Q: The target is the prophage protein DUF1660 from Leeuwenhoekiella aequorea: MNATPSAMSFIKSLKCRVFGHKYQVSKSYKTEQQEYQCLHCQREFTTDDNGEIQPLTPKLKRINEVMEKFYIIKQERQAA

The starting design is a 79-residue minibinder: SSESSSEIAKLKRALRKALENGNVDAFLRYIFGDDNGDDFDDDEDDATRRKIKELKKLLQDLLKLDKEEKRAAAAKKKD

In silico complex, binder last:
């Protein structure tokens, strides 16, 4: 099984492991949280509390969305 | 790099810890139940009330995702 879509994605992952990911911001939240996508392997990432980059899981994405919604609601309720 | 960024980071950590412990009910009450249960209808328009309702939906979906993630992790450890 050589040149399947899954095999190409695996090969691109190995290249990122050797040469590092090339991140592009894919989404910015009003909380200043950002999400990234590697231009090579298409994997998605986000930052943790220390600013360290980590893979974006469905749970982390939902957390980012929840935090933004909370921030917007708090702003609107506290605005004069 | 702002003051609200620090508060948001604290809330995010609290949410993540609650999910790791499998108990987010206290966090949901902190966000929704304490000062706005009866009052948000009087204090806000329909758009804000709708946003709060949507946030509640997102939080419940997050609980579901966390449970599924924990089950998947436990299954991986077994086999």
């Amino acid at each position: 099984m050589n040149a399947t879509p899954s095999a190409m994605s695996f090969i691109k992952s190995l290249k990122c492991r050797v040469f590092g990911h090339k991140y592009q911001v894919s989404k910015s939240y009003k909380t200043e949280q950002q999400e990234y996508q590697c231009l090579h392997c298409q994997r998605e990432f986000t930052t943790d509390d220390n600013g360290e980059i980590q893979p974006l899981t469905p749970k982390l994405k939902r957390i980012n969305e929840v935090m933004e919604k909370f921030y917007i609601i708090k702003q609107e309720r506290q605005a004069a | 790099s702002s003051e609200s960024s620090s508060e948001i980071a604290k809330l995010k950590r609290a949410l993540r810890k609650a999910l790791e412990n499998g108990n987010v009910d206290a966090f949901l009450r902190y966000i929704f139940g304490d000062d706005n249960g009866d009052d948000f209808d009087d204090d806000e328009d329909d758009a804000t009330r709708r946003k709060i309702k949507e946030l509640k939906k997102l939080l419940q979906d997050l609980l579901k995702l966390d449970k599924e993630e924990k089950r998947a992790a436990a299954a991986k450890k077994k086999d």

How does it sit?

A: It lies along a target helix. The binder's Ile8, Leu11, Leu15, Ile31, Leu55, Leu59 and Leu62 cover a hydrophobic stripe that includes target Ile63, Val66, Met67 and Phe70, with salt bridges around the edges. All structures and binding effects here are computed estimates, untested by experiment.

Q: What consequence does the binder swap p.Asp45Ser have for binding?

A: Asp45, in the third helix, has no stable contact with the target. Predicted binding is essentially unchanged, so the starting design stays. Serine makes no lasting contact either, which probably explains the indifference.

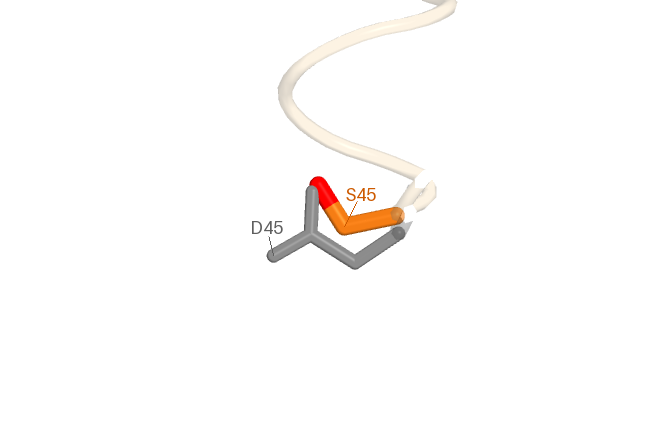
The p.Asp45Ser swap, with the old side chain gray and the new orange; target residues, blue in close-ups, are too distant to appear here. Each close-up shows one of several predicted models, with close polar atoms joined by dashes; the text goes by what most predictions agree on, which may be fewer bonds.

Q: How does predicted affinity change with p.Ile31Gln?

A: Ile31, in the binder's second helix, rests against target Phe70. Predicted affinity rises, making this the best design so far. Glutamine keeps that contact and adds hydrogen bonds to target Lys74, including one involving backbone. It seems to suit the stripe's border, offering a carbon stem to the ring and a polar tip to the lysine.

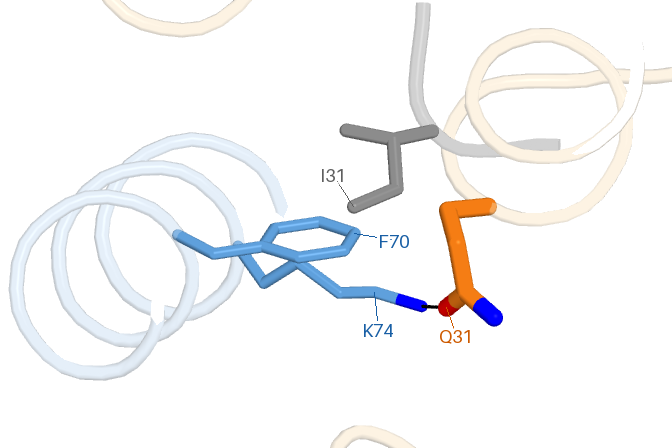
The p.Ile31Gln swap beside target Phe70 and Lys74.

Q: Would I regret ordering p.Phe32Leu/p.Asp45Ser on top of that?

A: Binder Phe32 touches target Phe70, Ile73, Lys74 and Arg77, while Asp45 has no regular partner. No, predicted binding improves, and both swaps carry forward. Leu32 keeps Phe70 and makes a backbone hydrogen bond to Arg77. Since p.Asp45Ser alone is neutral in the starting design, the leucine is the likelier cause, perhaps because it fits more easily.

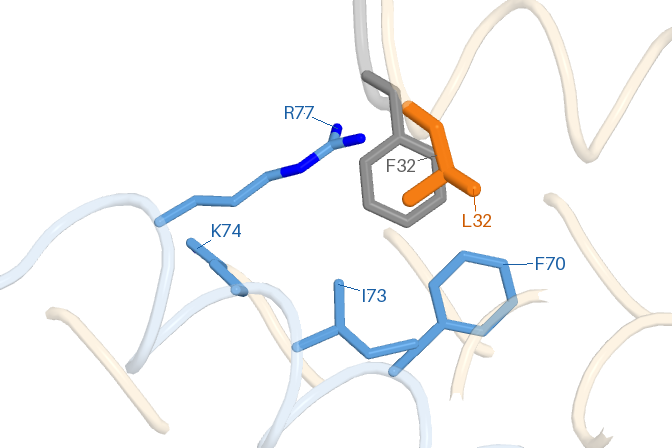
The p.Phe32Leu swap among target Phe70, Ile73, Lys74 and Arg77.

Q: Does p.Ile8Thr/p.Leu62Phe weaken or strengthen the association?

A: Binder Ile8 meets target Thr31 and Tyr71, and Leu62 meets target Lys59, Arg62 and Ile63. The pair is predicted to weaken it greatly and is dropped. The candidate has no reliable modelled placement, so its contacts cannot be read. Threonine may remove hydrophobic cover, or phenylalanine may crowd the target helix.

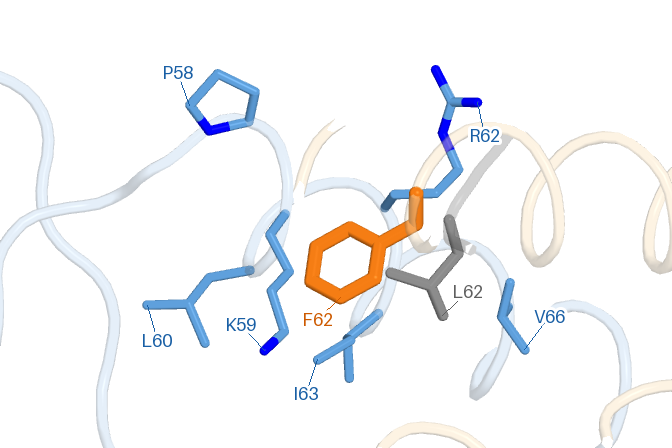
The p.Leu62Phe swap, overlaid on the earlier design's pose, near target Lys59, Arg62, Ile63 and Val66.

Q: Is p.Glu3Leu/p.Ala14Gly an improvement?

A: Neither Glu3, in the binder's opening loop, nor Ala14, in its first helix, holds on to the target. Yes, it is a predicted improvement and becomes the best design so far. Leu3 now lies against target Tyr71 and Lys74, while Gly14 stays unengaged. Extending the hydrophobic patch is a plausible reason, though neither swap is seen alone.

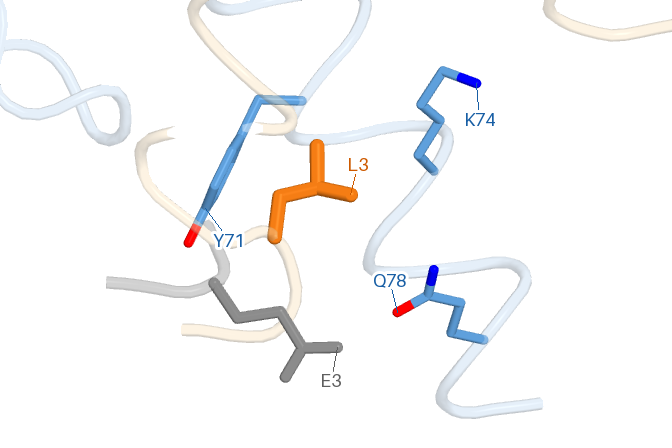
The p.Glu3Leu swap near target Tyr71, Lys74 and Gln78, with the old binder overlaid on the new pose.

Q: What does p.Leu32Glu/p.Leu55Ile do to binding?

A: Binder Leu32 covers target Phe70 and Ile73; Leu55, in the third helix, touches both, plus target Val66 and Lys69. Modelled binding becomes much weaker, so both leucines stay. Glu32 retains only the backbone bond to target Arg77, and Ile55 loses Val66 and Ile73. A charge beside the stripe and a side chain branched closer to the backbone could each spoil the packing.

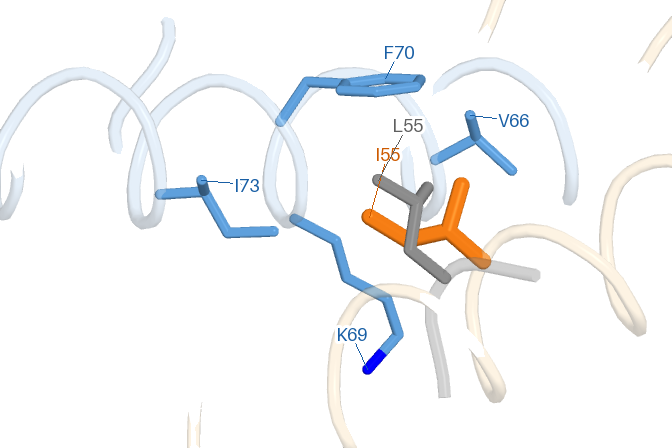
The p.Leu55Ile swap facing target Val66, Lys69, Phe70 and Ile73.

Q: Describe the change in predicted affinity from p.Leu3Trp/p.Arg16His/p.Gln31Leu.

A: Binder Leu3 touches target Tyr71 and Lys74, Arg16 forms a salt bridge with target Asp49, and Gln31 engages target Phe70 and Lys74. Predicted affinity falls sharply, and the candidate is set aside. Trp3 adds Phe70, but His16 loses the bridge and Leu31 loses Lys74. The missing polar links may outweigh the extra aromatic surface.

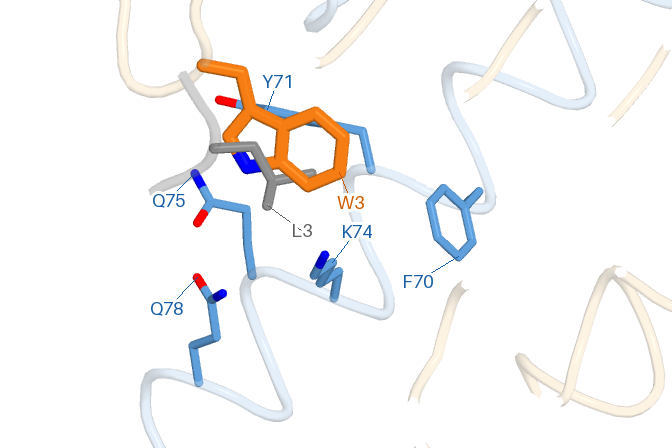
The p.Leu3Trp swap near target Phe70, Tyr71 and Lys74.

Q: Is p.Thr48Ala/p.Asp66His/p.Asp79Gln something I'd regret ordering?

A: Binder Thr48 hydrogen-bonds to target Glu76, Asp66 pairs with target Lys59, and the terminal Asp79 has no steady partner. No, binding is expected to improve, and this is now the best design so far. His66 lies against Lys59 and hydrogen-bonds to it, while Ala48 and Gln79 make no lasting contact. These contacts don't explain the gain.

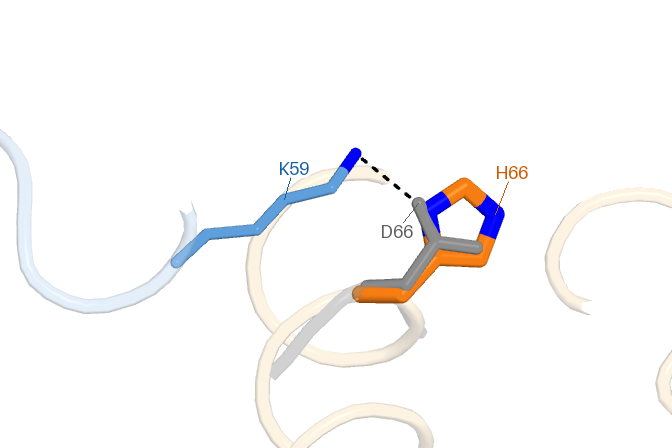
The p.Asp66His swap beside target Lys59.

Q: Does p.Ala9Lys/p.Asp39Ile strengthen or weaken the association?

A: Ala9, in the binder's first helix, and Asp39, in a loop, both lack stable target contacts. It is predicted to do neither, and isn't kept. Lys9 finds no partner. Ile39 gains a backbone hydrogen bond to target Arg77, apparently worth little here.

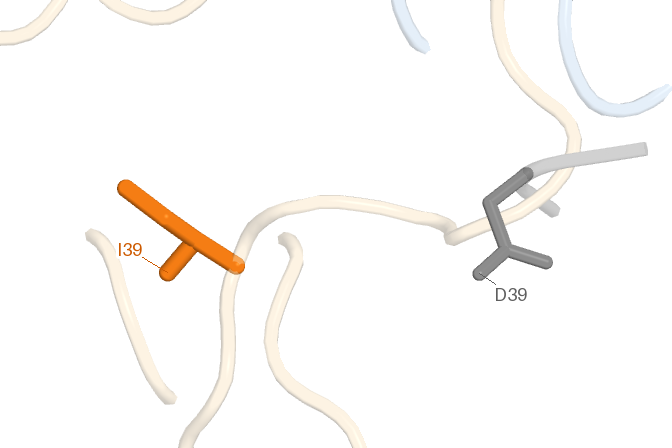
The p.Asp39Ile swap, with the old binder overlaid on the new pose and no target residue near enough to draw.

Q: Does p.Ser2Pro/p.Glu44Tyr represent an improvement?

A: Binder Ser2 touches target Tyr71, and Glu44 has no steady partner at this stage. No, computed binding is about the same, so nothing carries forward. Pro2 keeps Tyr71, and Tyr44 reaches target Ile73 and Arg77, hydrogen-bonding to the latter. Such peripheral contacts may only just repay the cost of displacing water.

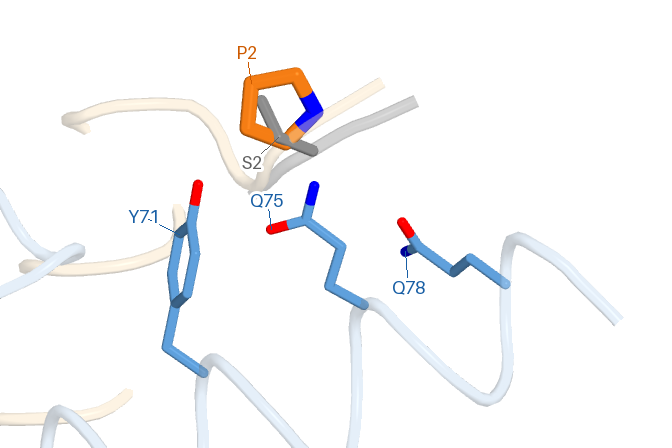
The p.Ser2Pro swap near target Tyr71, Gln75 and Gln78.

Q: What consequence does p.Asn36His/p.Ile52Val have?

A: The binder's loop residue Asn36 is unengaged, and Ile52 only grazes target Ile73 and Arg77. Predicted binding hardly moves, and the best design so far stands. His36 and Val52 behave like their predecessors, suggesting that neither position bears much load.

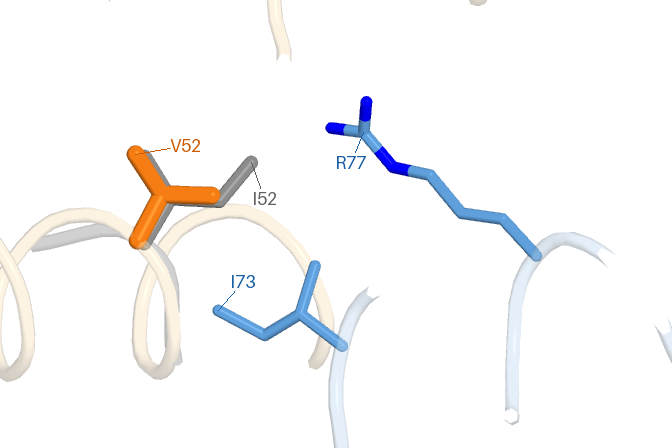
The p.Ile52Val swap near target Ile73 and Arg77.

Q: What happens to predicted affinity with p.Gln31Met?

A: Binder Gln31 lies against target Phe70 and Lys74 and hydrogen-bonds to the lysine. Predicted affinity falls steeply, so glutamine stays. Methionine keeps Phe70 and the backbone bond but loses the other links to Lys74, and binder Leu11 comes away from target Met67 and Phe70. Because the two side chains are similar in size, this lone swap points to the amide as the important feature.

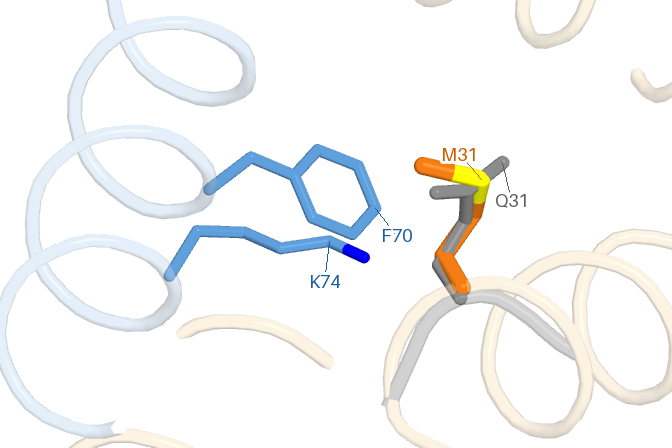
The p.Gln31Met swap beside target Phe70 and Lys74.

Q: Binding-wise, would I regret p.Lys12Arg/p.His66Asn?

A: Binder Lys12 bridges to target Asp49 and leans on target Met67, while His66 holds target Lys59. Probably, since predicted binding gets worse; neither swap is kept. Both new residues preserve those contacts, and Arg12 even adds a hydrogen bond to target Gln33. Binder Leu59 does lose target Phe70, but the contacts offer no clear explanation.

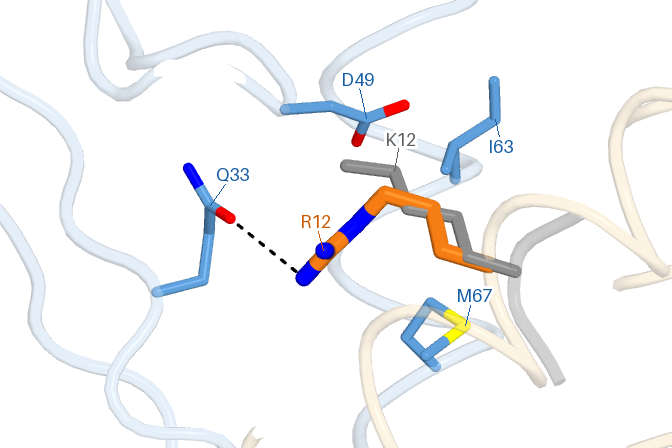
The p.Lys12Arg swap among target Gln33, Asp49, Ile63 and Met67.

Q: Is the association weaker or stronger with p.Leu15Pro/p.Ile52Val?

A: Leu15, in the binder's first helix, sits on target Val66 and Met67; Ile52 brushes target Ile73 and Arg77. The modelled association is far weaker, and the candidate is discarded. The binder shifts, Pro15 keeps only Met67, Val52 has no stable contact, and binder Leu3 loses its hold. With p.Ile52Val tolerated in an earlier pair, the likely cause is proline, which disrupts a helix's backbone hydrogen bonding.

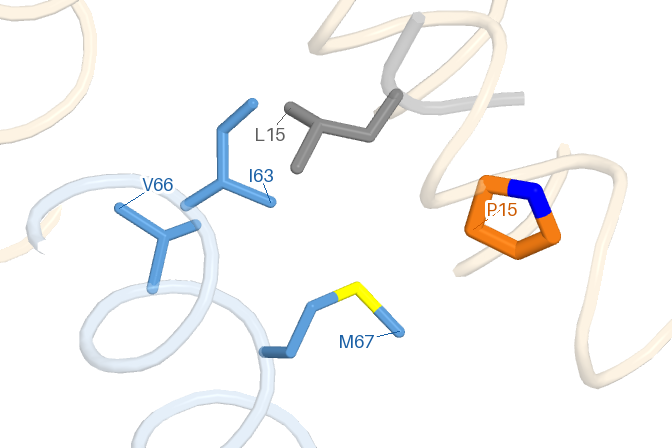
The p.Leu15Pro swap facing target Ile63, Val66 and Met67.

Q: Does p.Leu11Tyr/p.His66Phe improve binding?

A: Binder Leu11 nestles against target Met67 and Phe70, and His66 hydrogen-bonds to target Lys59. No, it is a large predicted regression and isn't adopted. Tyr11 trades Met67 for target Lys74, while Phe66 touches Lys59 and target Ile63 without the hydrogen bond. Crowding near Phe70, the lost bond, or both could be responsible.

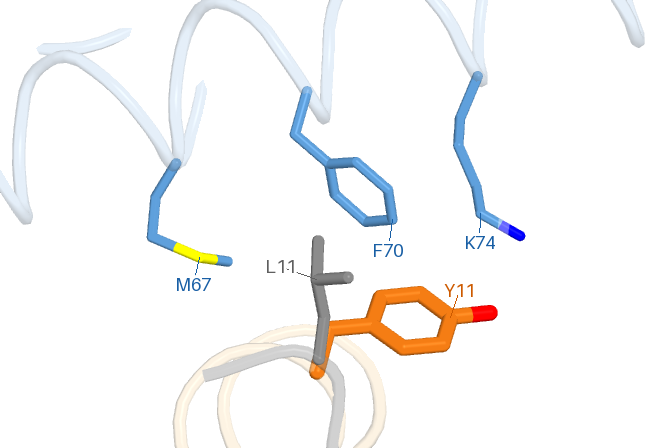
The p.Leu11Tyr swap near target Met67, Phe70 and Lys74.

Q: How does p.Leu15Val/p.Gln31Met affect binding?

A: Binder Leu15 covers target Val66 and Met67, and Gln31 holds target Phe70 and Lys74. Predicted binding becomes much weaker, so both residues stay. The shorter valine only skims the stripe, and Met31 again lacks the side-chain bond to Lys74. Since p.Gln31Met alone causes a large predicted loss, valine's share is unknown.

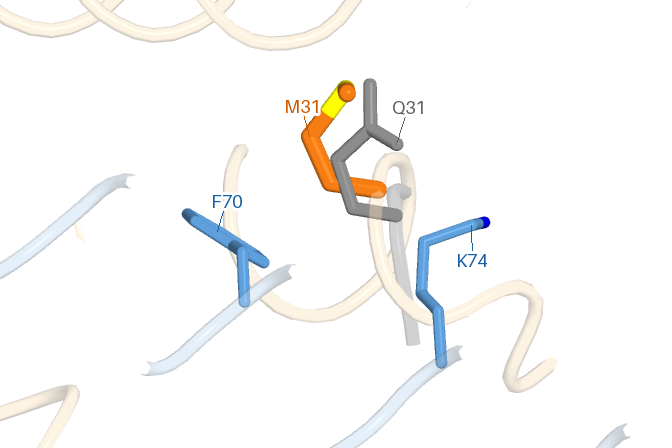
This candidate's p.Gln31Met swap, with target Phe70 and Lys74.

Q: How does predicted affinity respond to p.Leu32Tyr/p.Asp61Glu?

A: Binder Leu32 touches target Phe70 and Ile73, with a backbone bond to target Arg77, and Asp61 pairs with target Arg62. Predicted affinity falls a long way, and the swaps are dropped. Yet Glu61 keeps the salt bridge, and Tyr32 adds packing on target Lys74 and Arg77 and a hydrogen bond to Phe70's backbone. The contacts don't account for the loss, though a ring that fits poorly would agree with the earlier gain on replacing Phe32.

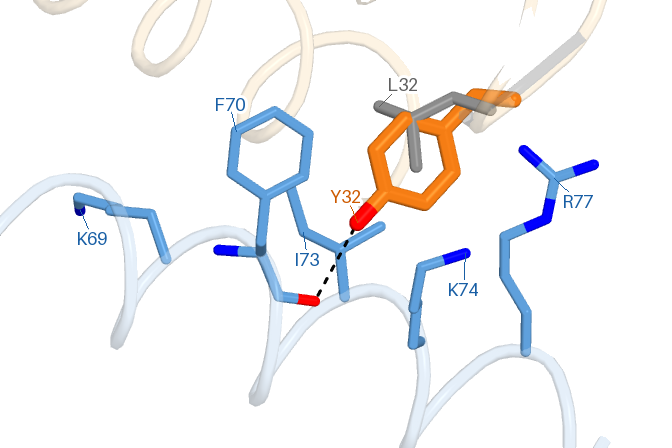
The p.Leu32Tyr swap among target Phe70, Ile73, Lys74 and Arg77.

Q: Which design comes out best overall?

A: The one carrying p.Glu3Leu/p.Ala14Gly/p.Ile31Gln/p.Phe32Leu/p.Asp45Ser/p.Thr48Ala/p.Asp66His/p.Asp79Gln. It is predicted to bind far better than the start, and its interface is modelled with confidence.

Its sequence is: SSLSSSEIAKLKRGLRKALENGNVDAFLRYQLGDDNGDDFDDDESDAARRKIKELKKLLQDLLKLHKEEKRAAAAKKKQ

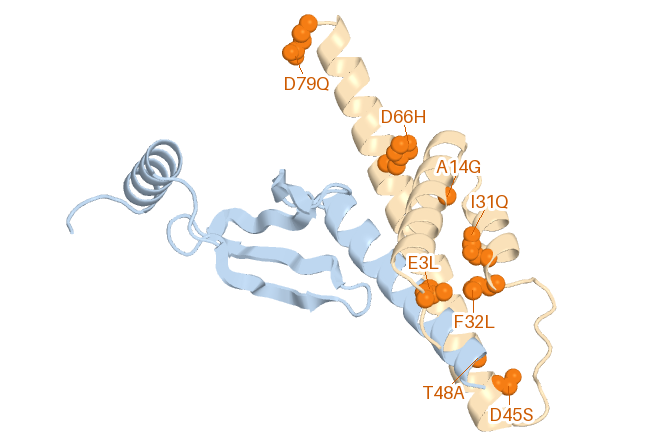
The final complex, with the target pale blue, the binder pale orange and the side chains that differ from the start as orange spheres.

Q: What does this target want from a binder?

A: The predictions favor mostly aliphatic cover for the target's stripe of Ile63, Val66, Met67, Phe70, Tyr71 and Ile73. The binder supplies it through Ile8 and leucines at 3, 11, 15, 28, 32, 55, 59 and 62. The clearest single preference is glutamine at binder position 31, which touches target Phe70 while hydrogen-bonding to target Lys74.

Around the rim, the favored design uses complementary polar groups. Binder Lys12 and Arg16 meet target Asp49, Lys51 meets target Glu76, Glu54 meets target Lys69, Asp61 meets target Arg62, and His66 and Glu69 meet target Lys59, although none of these pairings is examined alone.

The predictions argue against a nonpolar residue at binder position 31. With less certainty, because the swaps come in combinations, they also disfavor proline in the first helix, charge at 32, aromatic rings at 11, 32 or 62, and isoleucine at 55. Extra contacts at the fringe bring no predicted gain, so fit along the stripe appears to matter more than touching additional residues.